Engineer: The target is a YCII-related domain-containing protein from Spirosoma, possibly just one domain of it. The site mixes hydrophobic side chains with acids and bases, across helices and strands. How can a nanobody cover the greasy parts while accommodating the charges?

Target sequence: MKYVIHAYDHPASLDRRMAVRPAHLDYVRQLKANGQFILGGALLDPDGQMIGSMLMLELESDEQLRQYLLTDPYIVERVWDRIDVKPFRQADV

Starting nanobody: QVQLQESGGGLVQPGGSLRLSCAASGTTYRRLVMGWYRQAPGKERELVASILSDGYALYAESVEGRFTISRDNVKNTLYLQMNSLKPEDTAMYYCRDELSKSWGQGTQVTVSS

Backbone model:
Amino acid sequence: MKYVIHAYDHPASLDRRMAVRPAHLDYVRQLKANGQFILGGALLDPDGQMIGSMLMLELESDEQLRQYLLTDPYIVERVWDRIDVKPFRQADV
Amino acid sequence: QVQLQESGGGLVQPGGSLRLSCAASGTTYRRLVMGWYRQAPGKERELVASILSDGYALYAESVEGRFTISRDNVKNTLYLQMNSLKPEDTAMYYCRDELSKSWGQGTQVTVSS
């Protein structure tokens, strides 16, 4: 099952985001190595500053989704304030 | 710190319904992943349902279709609507803030004829 995740940073958390980012990227590389990462990156404001993240993951179960949500360094270190998750079906194009 | 207080437990006949509530206080950014757990006598505490801040819900197979987890972010309250209750649902029910690892005190649910 594919999941689309939109995550939004706490107000005034950019310094924390930058400090945690190396750990987050290492974790995403592990997801990619396991075939669980499709794409993702930072959401930007009009001035180009990072204000959140978007990820698309390929997971085998809701339990794997729950484990992701308890493990991602941006979640554990409180960079993200809110997370929106949707199951996703890619269009055949 | 996150503080959690469960309520709404009680004695109910098989096939009955109960609605559990969990009042949460403390910092709001810690409530990204909330859950209901239960512990029957002589058993380990088990996950019943989880809910994200956006309302996306996950259920244990044993309760799917009978229980509904929900949250009110304005009132900072987590709910568990339990329908079609069975004797095997008898347990102490706890709410948890997964990221702060905080537990409530628990509320007893007893399903017996």

Analyst: All structures and binding effects here are computed predictions rather than measurements. Numbering runs sequentially along each chain, without an antibody scheme. Replacements are always in the binder, and each candidate is compared with the parent sequence, the best design so far.

Engineer: Take L32E/L52F/Y56T. Binder L32 rests on target D81, R82 and I83, L52 on L69 and V85, and Y56 on L65 and P87.

Analyst: The combination is predicted to be damaging. No reliable pose emerges, so the new contacts are unknown. A glutamate near target D81 and hydrophobic I83 may be unwelcome.

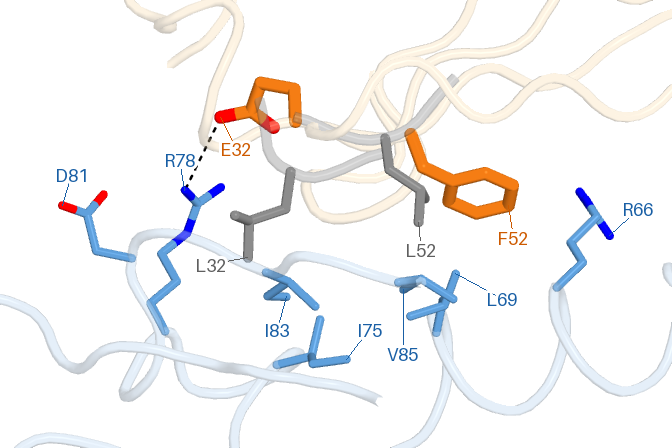
L32E and L52F near target L69, D81, I83 and V85, with old side chains gray, new ones orange and target residues blue. Here and below, any dashes link polar atoms that lie close in one sampled model; a bond that most other predictions lack is treated as absent in the text.

Engineer: And L32I/L52F/D54W? Binder D54 lies against target I83 and the like-charged D84, and hydrogen-bonds to the V85 backbone.

Analyst: This is predicted to diminish binding greatly, leaving the placement uncertain. The two aromatic rings may crowd the interface, but no replacement is isolated.

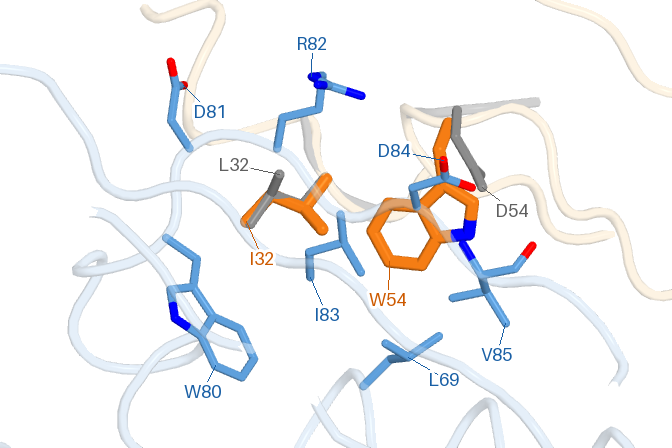
D54W and L32I overlaid on the parent pose, near target D81, I83, D84 and V85.

Engineer: L32M/D54N/L99I alters those strand contacts more gently, along with binder L99, which touches target I75.

Analyst: It is predicted to be very damaging, with no dependable pose. Removing the charge beside target D84 does not make this set work, and the cause is unclear.

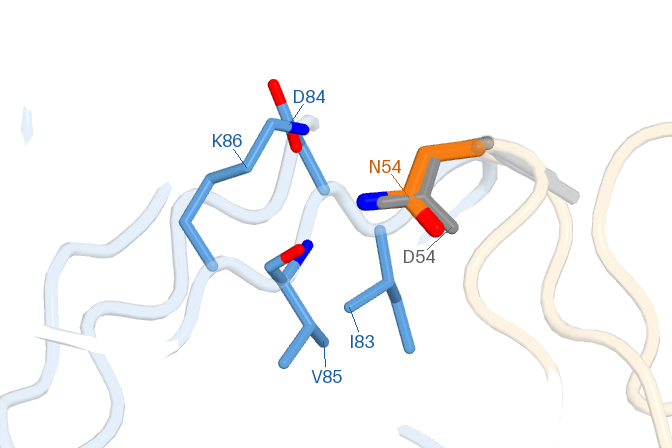
D54N overlaid on the parent pose, beside target I83, D84, V85 and K86.

Engineer: What about V33W/L52T/D54K? Binder V33 meets target L70, while L52 and D54 both reach V85.

Analyst: Predicted binding falls steeply, and the complex is poorly defined. Lysine could complement target D84, but tryptophan's bulk or threonine's smaller hydrophobic surface may outweigh that.

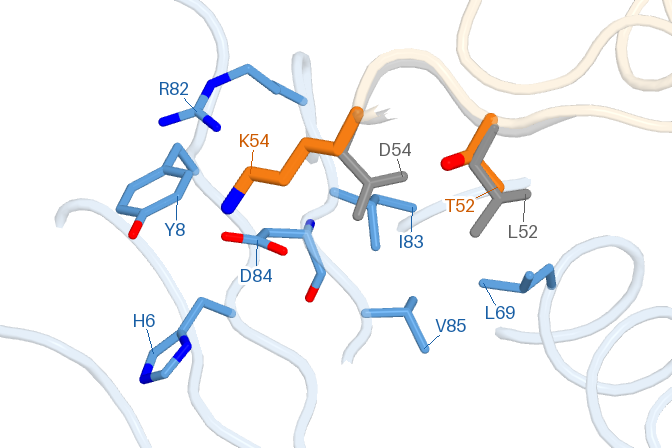
D54K and L52T overlaid on the parent pose, near target L69, I83, D84 and V85.

Engineer: In R30K/L32Y/Y56G, binder R30 has no lasting partner, L32 lies along target D81 to I83, and Y56 covers L65 and P87.

Analyst: These are predicted to be strongly damaging. No pose is trustworthy, though glycine presumably leaves the tyrosine's patch bare.

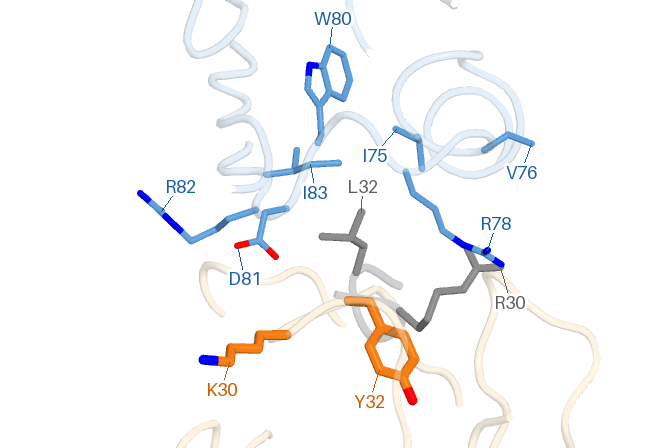
L32Y and R30K overlaid on the parent pose, near target R78, D81, R82 and I83.

Engineer: Y29L/L32F/D54T changes binder Y29, which leans on target H10 and R78, plus both residues touching target I83.

Analyst: The set is predicted to diminish binding sharply. Without a settled pose, the loss cannot be traced to particular contacts.

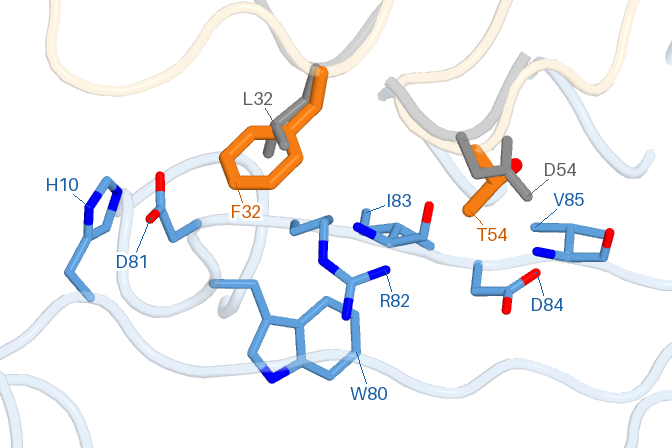
L32F and D54T overlaid on the parent pose, near target D81, I83, D84 and V85.

Engineer: How does S53D/Y56W/E98L fare? Binder S53 grazes target R82 and I83, Y56 covers L65 and P87, and E98 touches L70 and forms a salt bridge with R66.

Analyst: It is predicted to be highly damaging, and the binding geometry is unresolved. Leucine cannot pair with target R66, which is one plausible cost.

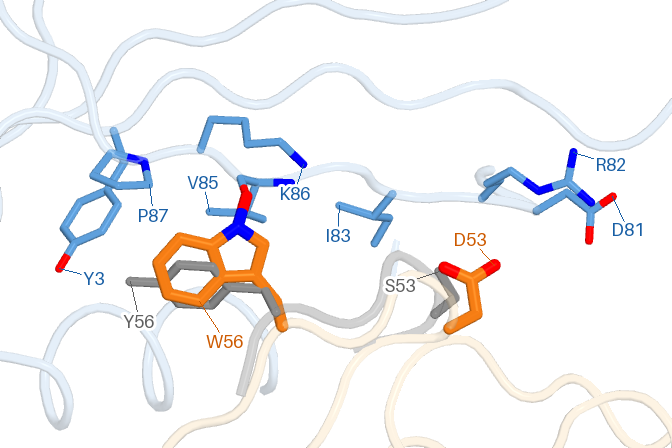
Y56W and S53D near target Y3, R82, I83, V85 and P87.

Engineer: Consider Y29L/L58I/L99M. Binder Y29 meets target H10 and R78, L58 meets D62 and R66, and L99 meets I75.

Analyst: Together they are predicted to diminish binding, with no convincing pose. All remain hydrophobic, so shape may matter, as may the lost tyrosine hydroxyl.

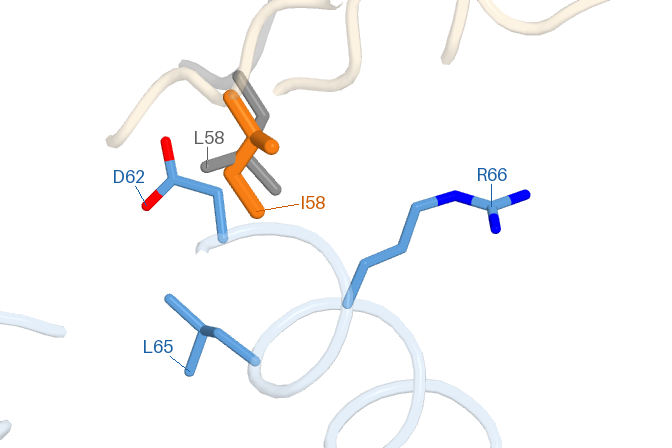
L58I beside target D62, L65 and R66.

Engineer: Y29D/S53N/E98Q changes the binder's contact with target H10 and R78, its light touch on R82 and I83, and its bridge to R66.

Analyst: That is predicted to be damaging, and the pose stays uncertain. Glutamine keeps glutamate's size without its charge, so weaker attraction to target R66 could contribute.

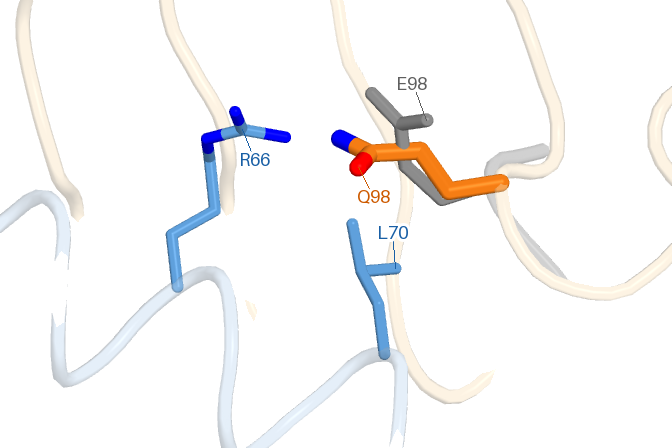
E98Q near target R66 and L70.

Engineer: And Y29S/L32F/Y56F, at the binder positions facing target R78, I83 and P87, respectively?

Analyst: Predicted binding declines, again without a credible placement. Every candidate with an aromatic ring at binder position 32 has lost ground, hinting at limited room, though other replacements always accompany it.

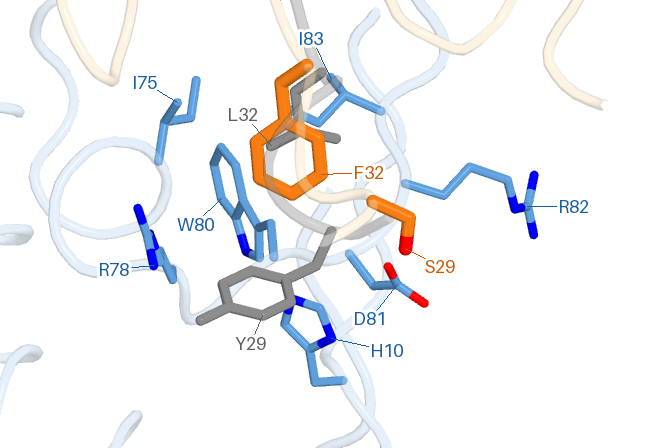
L32F and Y29S near target H10, R78, D81 and I83.

Engineer: What of T28S/L32I/G55D? Binder T28 and G55 have no consistent partners, and L32 rests on target D81, R82 and I83.

Analyst: This is predicted to be strongly advantageous, and it becomes the parent sequence. Binder D55 forms a salt bridge with target K86, despite nearby D84. I32 keeps only I83, and S28 stays unengaged.

Elsewhere, binder R30 gains a backbone hydrogen bond to target R78, V33 reaches L69, and L52 trades V85 for L65. Binder D54 moves away from target I83 and D84. The new bridge and this reseating may explain the gain. L32I also appeared in a losing set, so it cannot claim the credit alone.

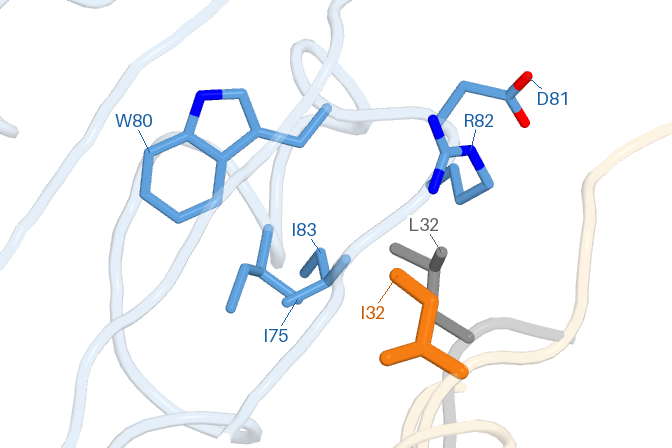
L32I near target I75, D81, R82 and I83.

Engineer: From that parent, take L52S/D55N/L58V. Binder L52 contacts target L65 and R66, D55 pairs with K86, and L58 contacts D62 and R66.

Analyst: It is predicted to diminish binding severely, and no clear pose remains. Shrinking both leucines probably uncovers the target helix, while asparagine cannot keep the salt bridge.

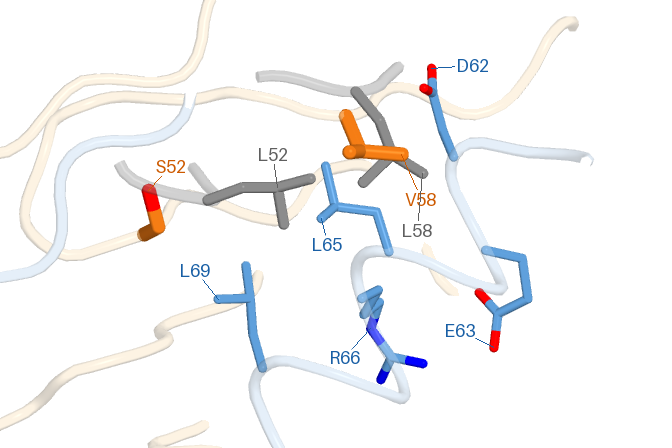
L58V and L52S near target D62, L65, R66 and L69.

Engineer: Then Y29F/R30Q/S53G. Binder Y29 touches target H10 and R78. R30 bridges to D81, touches R82 and has that backbone bond to R78. S53 lies on D84 and V85, hydrogen-bonding to the V85 backbone.

Analyst: This is predicted to boost binding and is carried forward as the parent sequence. Binder F29 only brushes target R78, Q30 rests against it, and G53 skims L69 and I83. Binder S28 gains a backbone hydrogen bond to R78, I32 reaches I75, and D54 bridges to R82, while S50 loses its hydrogen bond to R66.

The replaced residues themselves give up contacts, so the benefit may come from letting their neighbours settle differently.

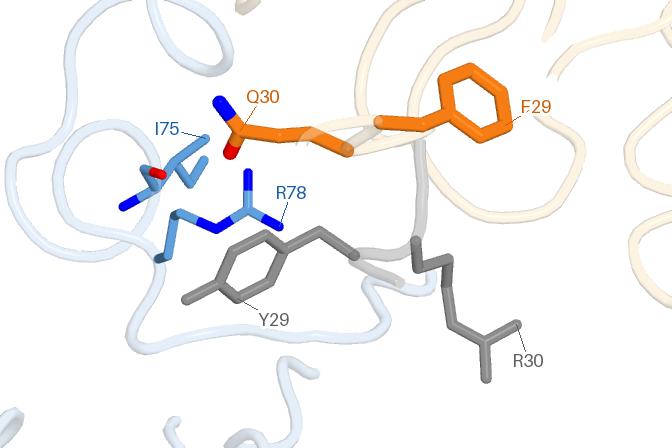
R30Q and Y29F near target I75 and R78, with the earlier binder overlaid on the candidate's pose.

Engineer: What about I32L/G53I/L58M? Binder I32 spans target I75 and I83, G53 skims L69 and I83, and L58 lies on D62 and R66.

Analyst: It is predicted to be very damaging. Binder I53 presses against target L69, I83 and V85, and M58 adds E63, but L32 loses I75. Binder D54 swaps target R82 for K86 and loses its backbone hydrogen bond with I83. Filling the space beside glycine may push the loop off its strand pairing.

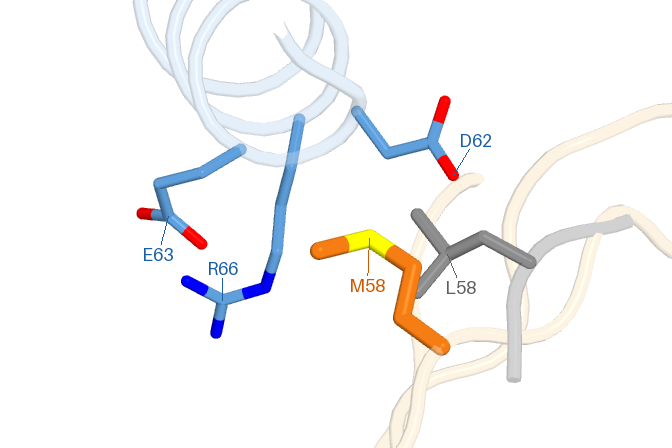
L58M beside target D62, E63 and R66.

Engineer: In D55S/Y56D/L58F, binder D55 now sits near target D84 without the K86 bridge. Y56 covers Y3, D62, L65, V85 and P87, hydrogen-bonding to D62, and L58 meets D62 and R66.

Analyst: Predicted binding drops heavily. Binder S55 hydrogen-bonds to the target V85 backbone, but F58 loses R66, and D56 keeps only L65 while placing its charge near D62. Lost ring coverage and repulsion are likely costs.

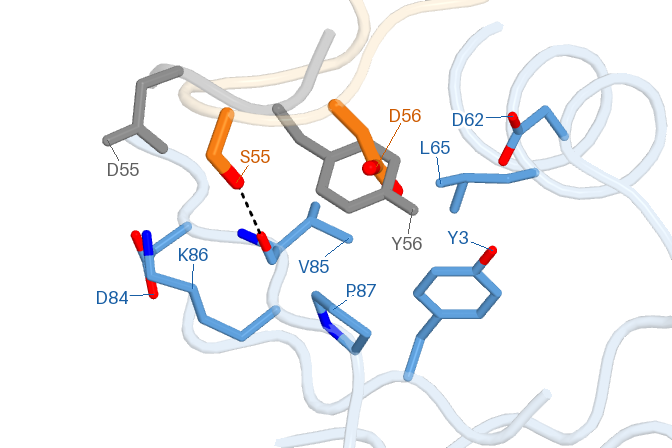
Y56D and D55S near target Y3, D62, L65, D84 and V85.

Engineer: And S50E/Y56K/L58W? Binder S50 grazes target R66, Y56 fills that broad patch, and L58 spans D62 and R66.

Analyst: These are predicted to be severely damaging, although binder E50 bridges to target R66 and K56 to D62. The tyrosine's hydrophobic contacts vanish, and W58 hardly reaches D62. Binder Y37 and S28 also lose their hydrogen bonds to target R66 and R78. The new ion pairs apparently cannot repay those losses.

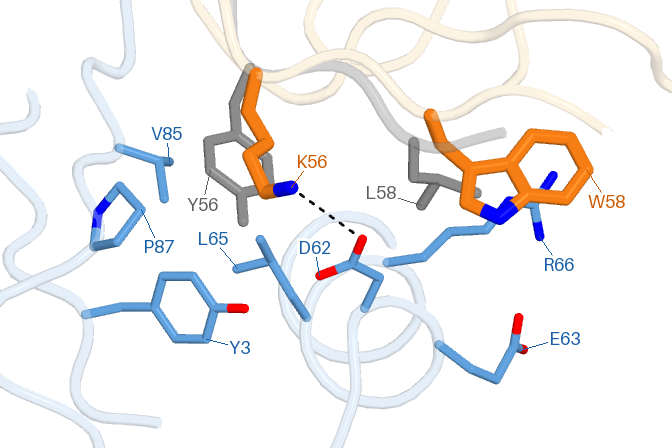
Y56K and L58W near target Y3, D62, L65, R66 and P87.

Engineer: D54N/D55T/Y56V replaces the binder's partner for target R82 and the I83 backbone, its other acid near D84, and the ring reaching from D62 to P87.

Analyst: The set is predicted to diminish binding greatly. Binder N54 disengages, T55 just brushes target V85, and V56 keeps only L65 and P87. Binder Q30 gains a bond to the I83 backbone, but S28 loses its bond to R78. Relieving repulsion near D84 seems too little to offset the lost anchors.

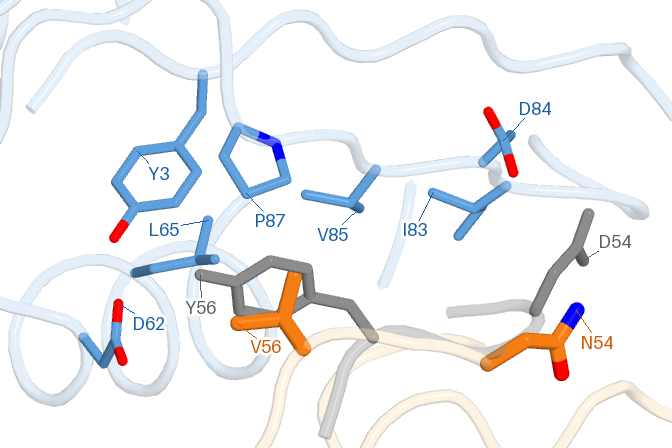
Y56V and D54N near target Y3, D62, L65, I83 and P87.

Engineer: What about I32L/S50D/D54E? Binder I32 touches target I75 and I83, S50 grazes R66, and D54 holds R82 and the I83 backbone.

Analyst: It is predicted to be strongly damaging. Binder D50 bridges to target R66, but L32 loses its contacts and Y56 loses V85. E54 keeps the backbone bond and touches R82, without the salt bridge. Branching and side-chain length probably matter even when the chemistry is preserved.

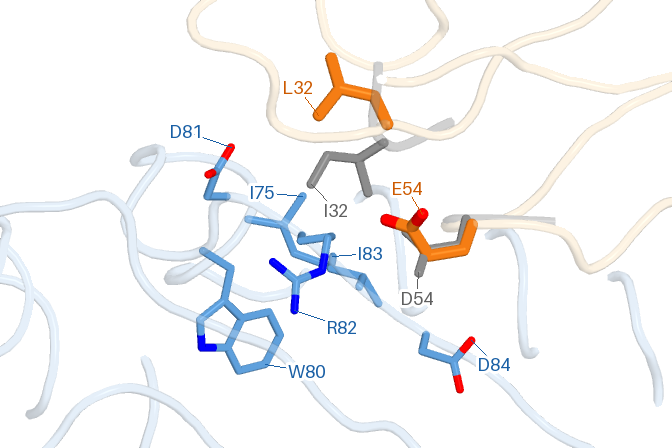
D54E and I32L near target I75, R82, I83 and D84.

Engineer: Which design comes out best overall?

Analyst: The one carrying T28S/Y29F/R30Q/L32I/S53G/G55D, with a confidently modelled interface and far better predicted binding than the start.

Final nanobody: QVQLQESGGGLVQPGGSLRLSCAASGTSFQRIVMGWYRQAPGKERELVASILGDDYALYAESVEGRFTISRDNVKNTLYLQMNSLKPEDTAMYYCRDELSKSWGQGTQVTVSS

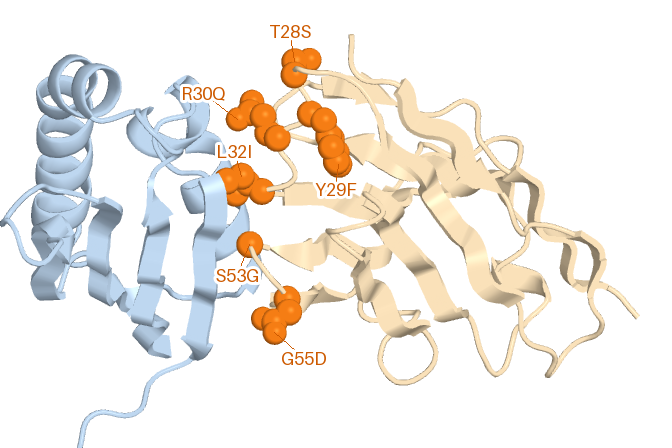
The whole final complex, with the target pale blue, the binder pale orange and side chains that differ from the start as orange spheres.

Engineer: What does this target want from a binder?

Analyst: The predictions favor hydrophobic cover for target L65, L69, L70, I75 and I83, supplied by binder I32, V33, L52 and L99. They favor tyrosine at binder position 56, reaching target Y3, L65, V85 and P87 while hydrogen-bonding to D62. Target R66 is held by the charge of binder E98, a hydrogen bond from Y37, and the flanking L47 and L58.

Along the target strand and loop, they favor a short acid at binder position 54 for R82, backbone bonds to I83 and R78, and a small residue at binder position 53. Aspartate at binder position 55 belongs to the favored set, though its bridge to target K86 does not persist.

They argue against bulk at binder positions 32 and 53, shrinking the helix-facing leucines, and trading Y56's coverage for ion pairs. Since replacements always come in groups, each of these preferences remains an inference.